Designing a nanobody against a phage helix-turn-helix protein

The target was a Cro/C1-type helix-turn-helix domain protein from an unclassified member of the Caudoviricetes, the tailed phages. The sequence used may be just one domain of it.

Target sequence: MKSNKMNIPVSINVCCAKHGKSKKEFAEFLGIKSQTLSNWLGGRTKPNIFQLEMMAAFFEMTIDEFIKIGA

The binder was a 125-residue nanobody with this starting sequence: EVQLVESGGGLVEAGGSLRLSCVASGLTDSIQLMAWFRQVPGQEREFVSHIKIDDGKTYYADSVKGRFTISRDNAKNAMYLQMNELKPDDTAVYYCAAFAIWDDSSGGRQSRLFWGQGTQVTVSS

Here is the predicted structure of the unmutated complex.
């Protein structure tokens, strides 16, 4: 059994679904390229702390709340 | 709409200091985050530092931690980057960025990352 830890792709997928946002819409609202988002979702790259704060602010929660969704 | 204007760049000797300023105008009440990025030609923009508008919490890239300080002047809609102990590796164009969230005229929620024009910092050895 894996230990609990942050999983940003899951946090993104859950929040987009709950807020009725497509991945395309999400990338546009953050001002990032679709490839950047694809790389995050595929685990090839990770968002920096500023990008995580943008996501949390967009979904109207704290960065801690956002991270916990995927944990 | 948010407009960002950077200033304070220039040429400085290694070990010296510079203070960058970024003045925001337009829909400034919508700004949630402000940040400094930097870019060397041929490379992607690199995160330097950011500040959360609501609580003033700051974050720094490891490469600048302890040497750079981000701050904000509430009265002037201005953000600053105090850069001390400058190194040749700090040479770059520095960009101000702001992430804003607002409701459009139809009540739809919008957000956007806005960028300034950049200011050149050159650190000579």
């Amino acid at each position: 059994m894996k230990s609990n830890k942050m999983n940003i792709p899951v946090s993104i997928n859950v929040c987009c679904a709950k807020h009725g946002k497509s991945k395309k819409e999400f990338a546009e609202f953050l001002g990032i390229k679709s490839q950047t988002l694809s790389n995050w979702l595929g685990g090839r790259t990770k968002p920096n702390i500023f990008q995580l704060e943008m996501m949390a602010a967009f979904f109207e929660m704290t960065i801690d709340e956002f991270i916990k969704i995927g944990a | 709409e948010v407009q960002l204007v950077e200033s304070g760049g220039g040429l400085v000797e290694a070990g010296g200091s510079l203070r960058l300023s970024c003045v925001a105008s337009g829909l400034t009440d919508s700004i949630q985050l402000m940040a400094w990025f930097r870019q060397v030609p041929g490379q992607e923009r690199e995160f330097v530092s950011h500040i959360k508008i609501d609580d003033g919490k700051t974050y720094y890239a490891d490469s600048v931690k302890g040497r750079f300080t981000i701050s904000r002047d509430n009265a002037k809609n201005a953000m600053y980057l105090q850069m001390n102990e400058l190194k040749p590796d700090d040479t770059a164009v520095y960009y101000c960025a702001a992430f804003a969230i607002w409701d459009d005229s139809s009540g739809g929620r919008q957000s956007r990352l806005f960028w300034g024009q950049g200011t050149q910092v050159t650190v000579s050895s």

The site lay mostly on the target's helices, where F29, L30, I49, F50, M54, A57 and F58 formed a greasy surface, with the acidic E53 and the loop residue E60 alongside. The starting nanobody met it with all three CDR loops and two framework residues, F37 and F47. Numbering runs sequentially along each chain and follows no antibody scheme.

All structures and binding effects described here were computed, and none was measured. Each design made one substitution in the baseline, meaning the best sequence up to that point, and was compared with it.

Design 1. Changing S to D at position 111, in CDR3, was expected to hurt binding badly. The binder's S111 had made a hydrogen bond to the backbone of the target's F29, and with aspartate no reliable pose emerged. A larger, charged side chain may have been hard to accommodate there. The starting sequence remained the baseline.

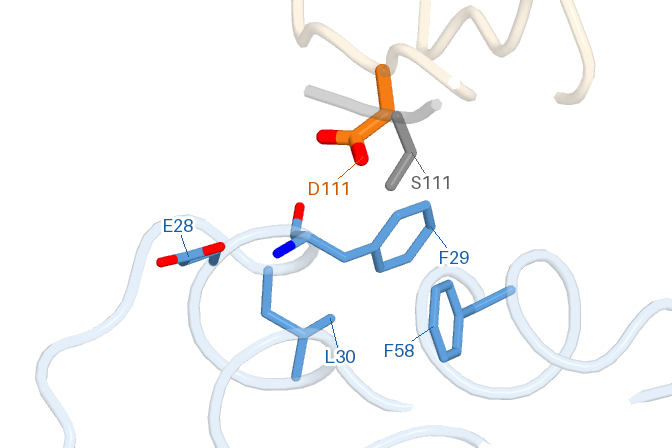
S to D at position 111 near the target's E28, F29, L30 and F58, with the old side chain in gray, the new one in orange and target residues in blue. In every panel, a dashed line is a polar contact in that particular model; the text goes by what most predictions agree on, which may be fewer bonds.

Design 2. I to T at position 101, also in CDR3, was expected to help, and it became the baseline. Threonine rested against the target's A57, as isoleucine had, and the binder's Q32 and F99 now reached A57 too. The smaller side chain probably let its neighbors settle closer. The gain came even though the binder's D103 moved near the target's E60, bringing two negative charges together.

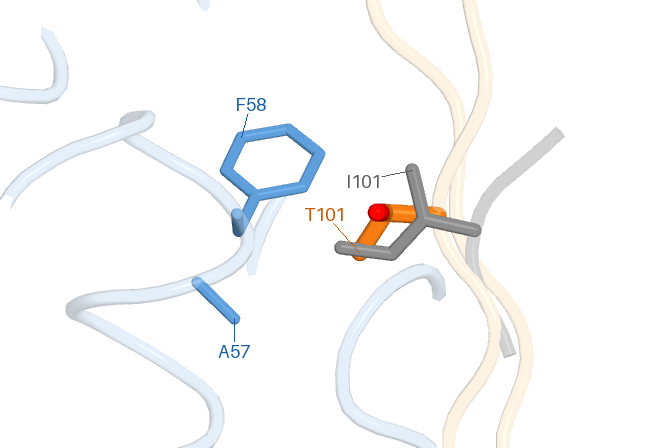
I to T at position 101, beside the target's A57 and F58.

Design 3. Next came T to P at position 101, which was expected to hurt severely and was discarded. Where threonine had touched the target's A57, proline left the complex without a dependable model. Proline restricts the backbone and lacks an amide hydrogen, so it may have distorted CDR3.

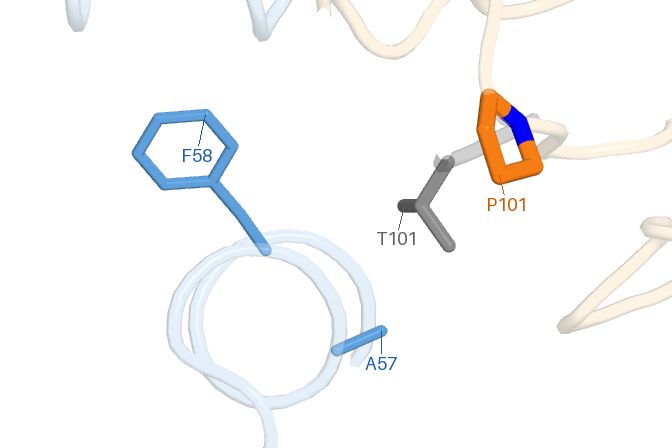
T to P at position 101, with the target's A57 and F58.

Design 4. Y to N at position 59, in CDR2, was expected to make little difference, so the baseline stood. Tyrosine had lain against the target's I49 and made a hydrogen bond to E53. The nanobody now docked differently, with asparagine bonding to the backbone of the target's E28 and touching G31. Because the pose changed, the tie said little about tyrosine's value in the original arrangement.

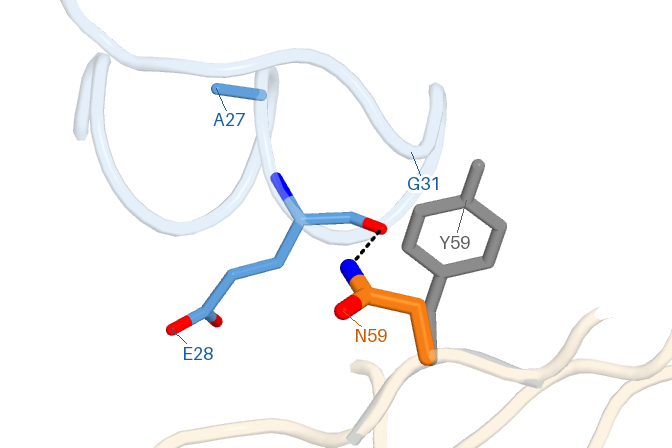
Y to N at position 59, with the old binder laid onto the new pose near the target's A27, E28 and G31.

Design 5. The substitution H to Y at position 50, in CDR2, was expected to help and was carried forward. In the baseline, histidine contacted the target's I49 and F50. Tyrosine kept both contacts, reached E53 and formed a hydrogen bond with it. It seemed well suited to this boundary, offering a ring to the hydrophobic residues and a hydroxyl to the carboxylate.

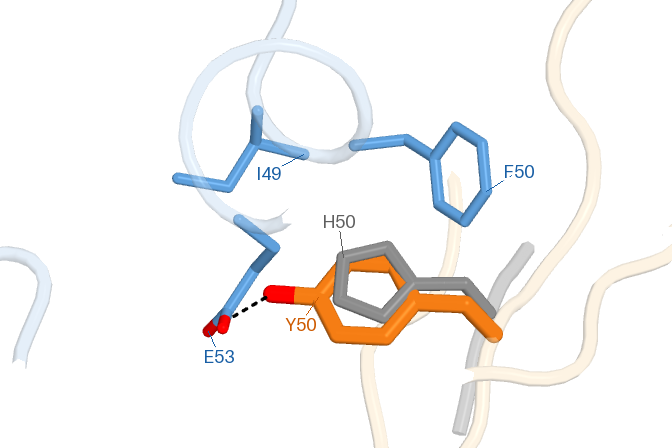
H to Y at position 50, next to the target's I49, F50 and E53.

Design 6. With R to G at position 112, in CDR3, the change was expected to hurt a great deal, and the baseline was kept. Arginine and glycine each only grazed the target's F29, and the binder's S111 even gained a contact with that residue. The contacts did not explain the result, though arginine may have helped hold the loop in shape.

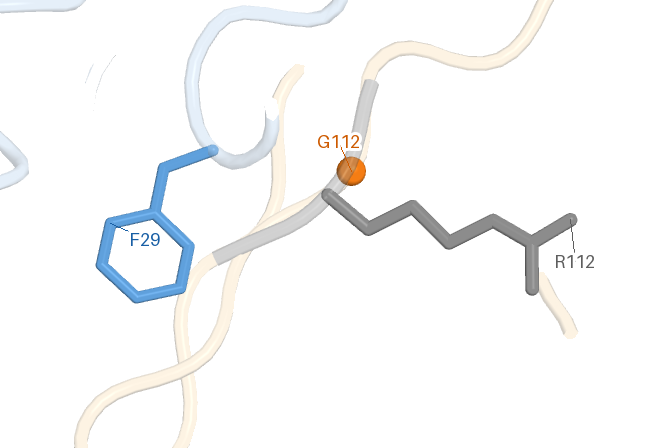
R to G at position 112, near the target's F29.

Design 7. L to A at position 113, in CDR3, was expected to do serious harm to binding and was dropped. Leucine had nestled against the target's F50 and M54, whereas the alanine variant could not be placed with confidence. A lone methyl group would probably leave a gap in the hydrophobic center of the interface.

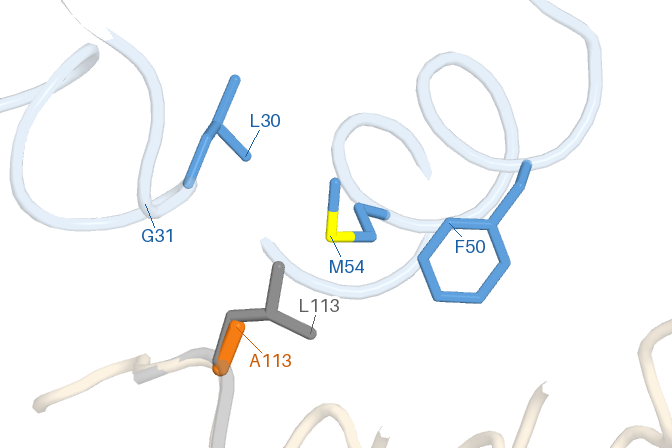
L to A at position 113, with the variant laid onto the earlier design's pose near the target's L30, G31, F50 and M54.

Design 8. Replacing the side chain in CDR3 by going from S to G at position 111 was expected to help, giving a new baseline. Serine had bonded to the backbone of the target's F29 and leaned on F58, while glycine only brushed the two. However, the binder's F99 and T101 both gained contact with F58. Letting the loop close around that ring was apparently worth more than serine's hydrogen bond.

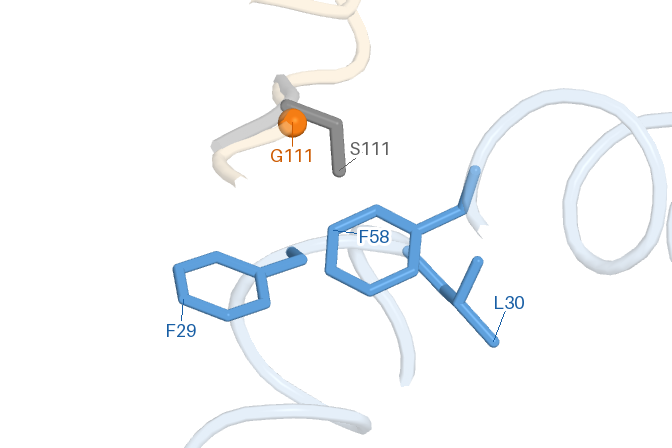
S to G at position 111, near the target's F29, L30 and F58.

Design 9. D to G at position 55, in CDR2, was expected to leave binding about the same and was not adopted. Neither residue made a lasting contact with the target. The binder's Y59 regained a contact with the target's I49, but this brought no clear benefit.

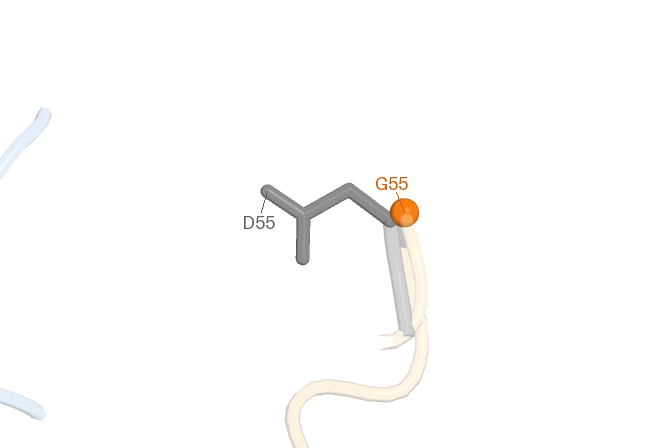
D to G at position 55, with no target residue close enough to be drawn.

Design 10. One residue earlier, D to E at position 54 was expected to be roughly neutral, and the baseline did not change. Neither acid engaged the target consistently. The binder's D103 no longer sat close to the target's E60, which suggested that this pairing of like charges had not been a major cost.

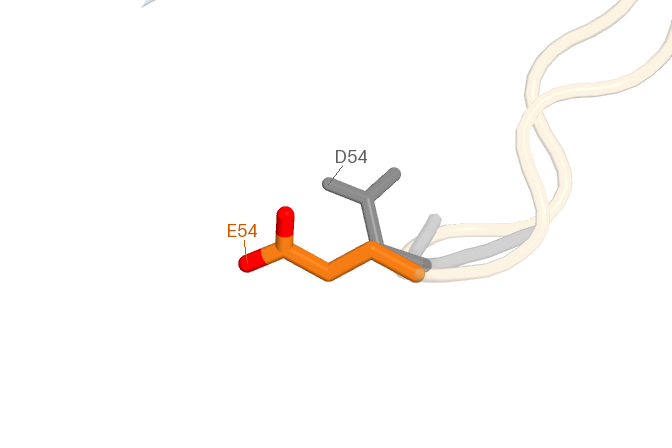
D to E at position 54, where no target residue lies near enough to be shown.

Design 11. A to L at position 35, in CDR1, was expected to hurt heavily and was set aside. Alanine had sat against the target's F50, and leucine yielded no trustworthy complex. The binder's L33, F37, F47, Y50 and L113 also surrounded that ring, so leucine probably took up space that the target's F50 needed.

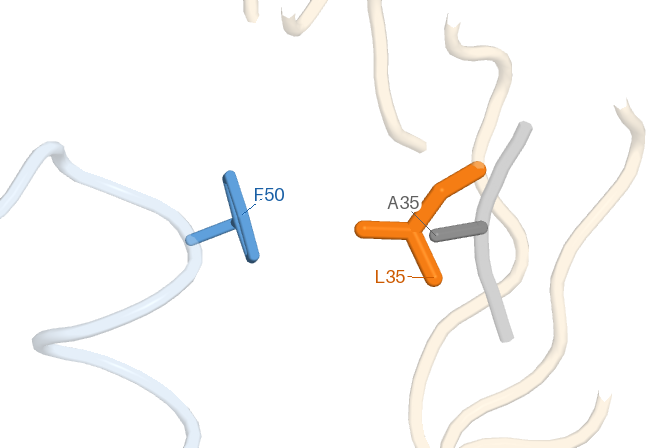
A to L at position 35, beside the target's F50.

Design 12. G to M at position 111 was expected to hurt substantially, so glycine stayed. Methionine pressed against the target's F29 and F58, which glycine had hardly reached. But the binder's F99 lost its contacts with the target's L30 and F58, and T101 lost F58 as well. The long side chain appeared to make its own contacts by displacing more useful ones.

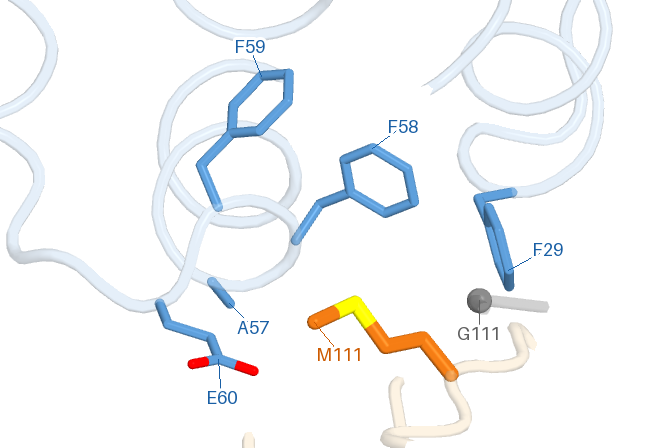
G to M at position 111, among the target's F29, A57, F58, F59 and E60.

Design 13. For T to Y at position 101, the substitution was expected to hurt, and threonine was retained. Threonine had been touching the target's F58, whereas tyrosine lay against F29 and A57. The binder's F99 and R109 picked up contacts with F29, but F99 lost L30 and F58, and the binder's L33 lost the target's M54. The bulky ring seemed to pull the packing away from the hydrophobic center.

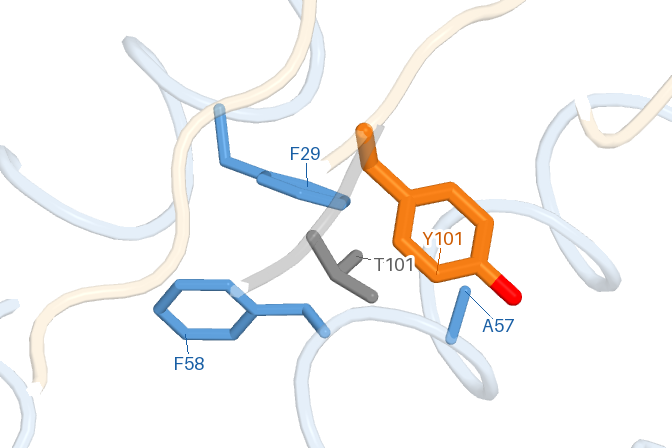
T to Y at position 101, with the target's F29, A57 and F58.

Design 14. G to P at position 111 was expected to hurt greatly and was not kept. Glycine's light touch on the target's F29 and F58 gave way to an uncertain pose. Proline adds bulk and removes backbone freedom, and either could have kept the loop from fitting.

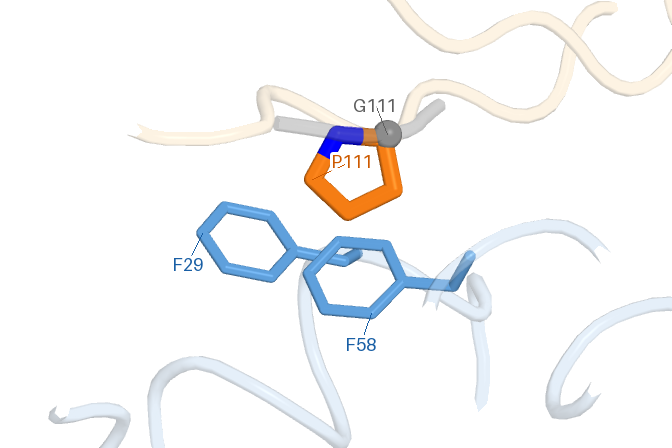
G to P at position 111, with the variant laid onto the earlier design's pose near the target's F29 and F58.

Design 15. G to V at position 111 was expected to hurt by a wide margin, leaving the baseline in place. Glycine had skirted the target's F29 and F58, but valine produced no convincing docked model. Taken with aspartate, methionine and proline, this suggested that the position had little room for anything larger than serine, whatever its polarity.

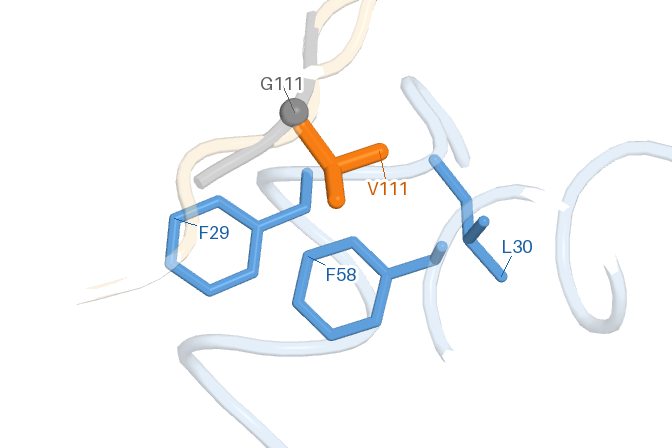
G to V at position 111, with the variant laid onto the earlier design's pose near the target's F29, L30 and F58.

Design 16. F to H at position 99, in CDR3, was expected to hurt sharply and was rejected. Phenylalanine had spanned the target's L30, M54, A57 and F58, and with histidine no pose could be assigned reliably. Histidine's smaller, more polar ring was probably a poor match for such a greasy patch.

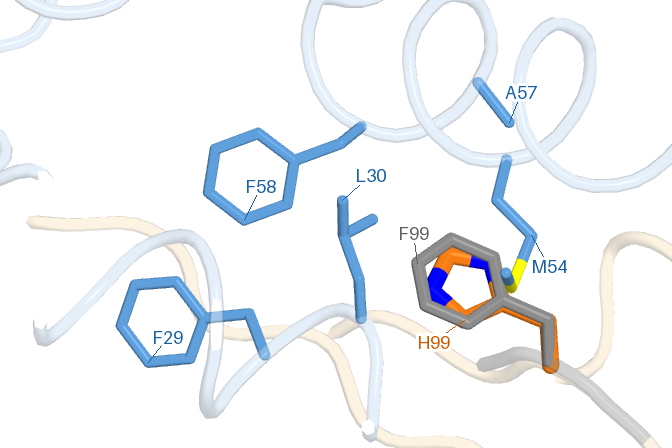
F to H at position 99, with the variant laid onto the earlier design's pose near the target's F29, L30, M54, A57 and F58.

The best design overall was design 8, which combined I to T at position 101, H to Y at position 50 and S to G at position 111. It was predicted to bind far better than the starting nanobody, and its interface was modelled with confidence.

Final sequence: EVQLVESGGGLVEAGGSLRLSCVASGLTDSIQLMAWFRQVPGQEREFVSYIKIDDGKTYYADSVKGRFTISRDNAKNAMYLQMNELKPDDTAVYYCAAFATWDDSSGGRQGRLFWGQGTQVTVSS

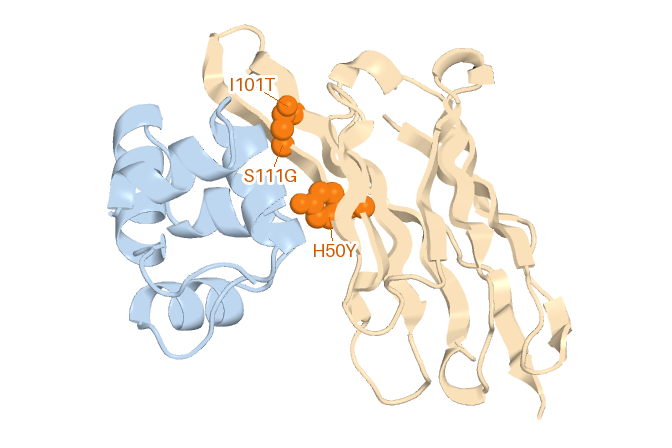
The whole final complex, with the target in pale blue, the binder in pale orange and the side chains that differ from the start as orange spheres.

For this target, the predictions favored a closely fitted hydrophobic center. The binder's F99 covered the target's L30, M54, A57 and F58, while L113 covered L30, F50 and M54, and both positions appeared to need a sizable nonpolar side chain. The binder's L33, F37 and F47 helped enclose the target's F50, with a small alanine at position 35 leaving room for the ring.

At the edges, the models favored partners for the target's acids. The binder's Y50 made a hydrogen bond to E53, and K52 formed a salt bridge with it. The binder's R109 paired with E60 and bonded to the backbone of A57 and F58, although neither K52 nor R109 was tested by substitution.

Near the target's F58, the predictions favored small binder residues: threonine at position 101 and glycine at 111. They argued against extra bulk at 35, 101 or 111, proline at 101 or 111, histidine at 99, alanine at 113, and glycine in place of R112, despite how little that arginine touched the target.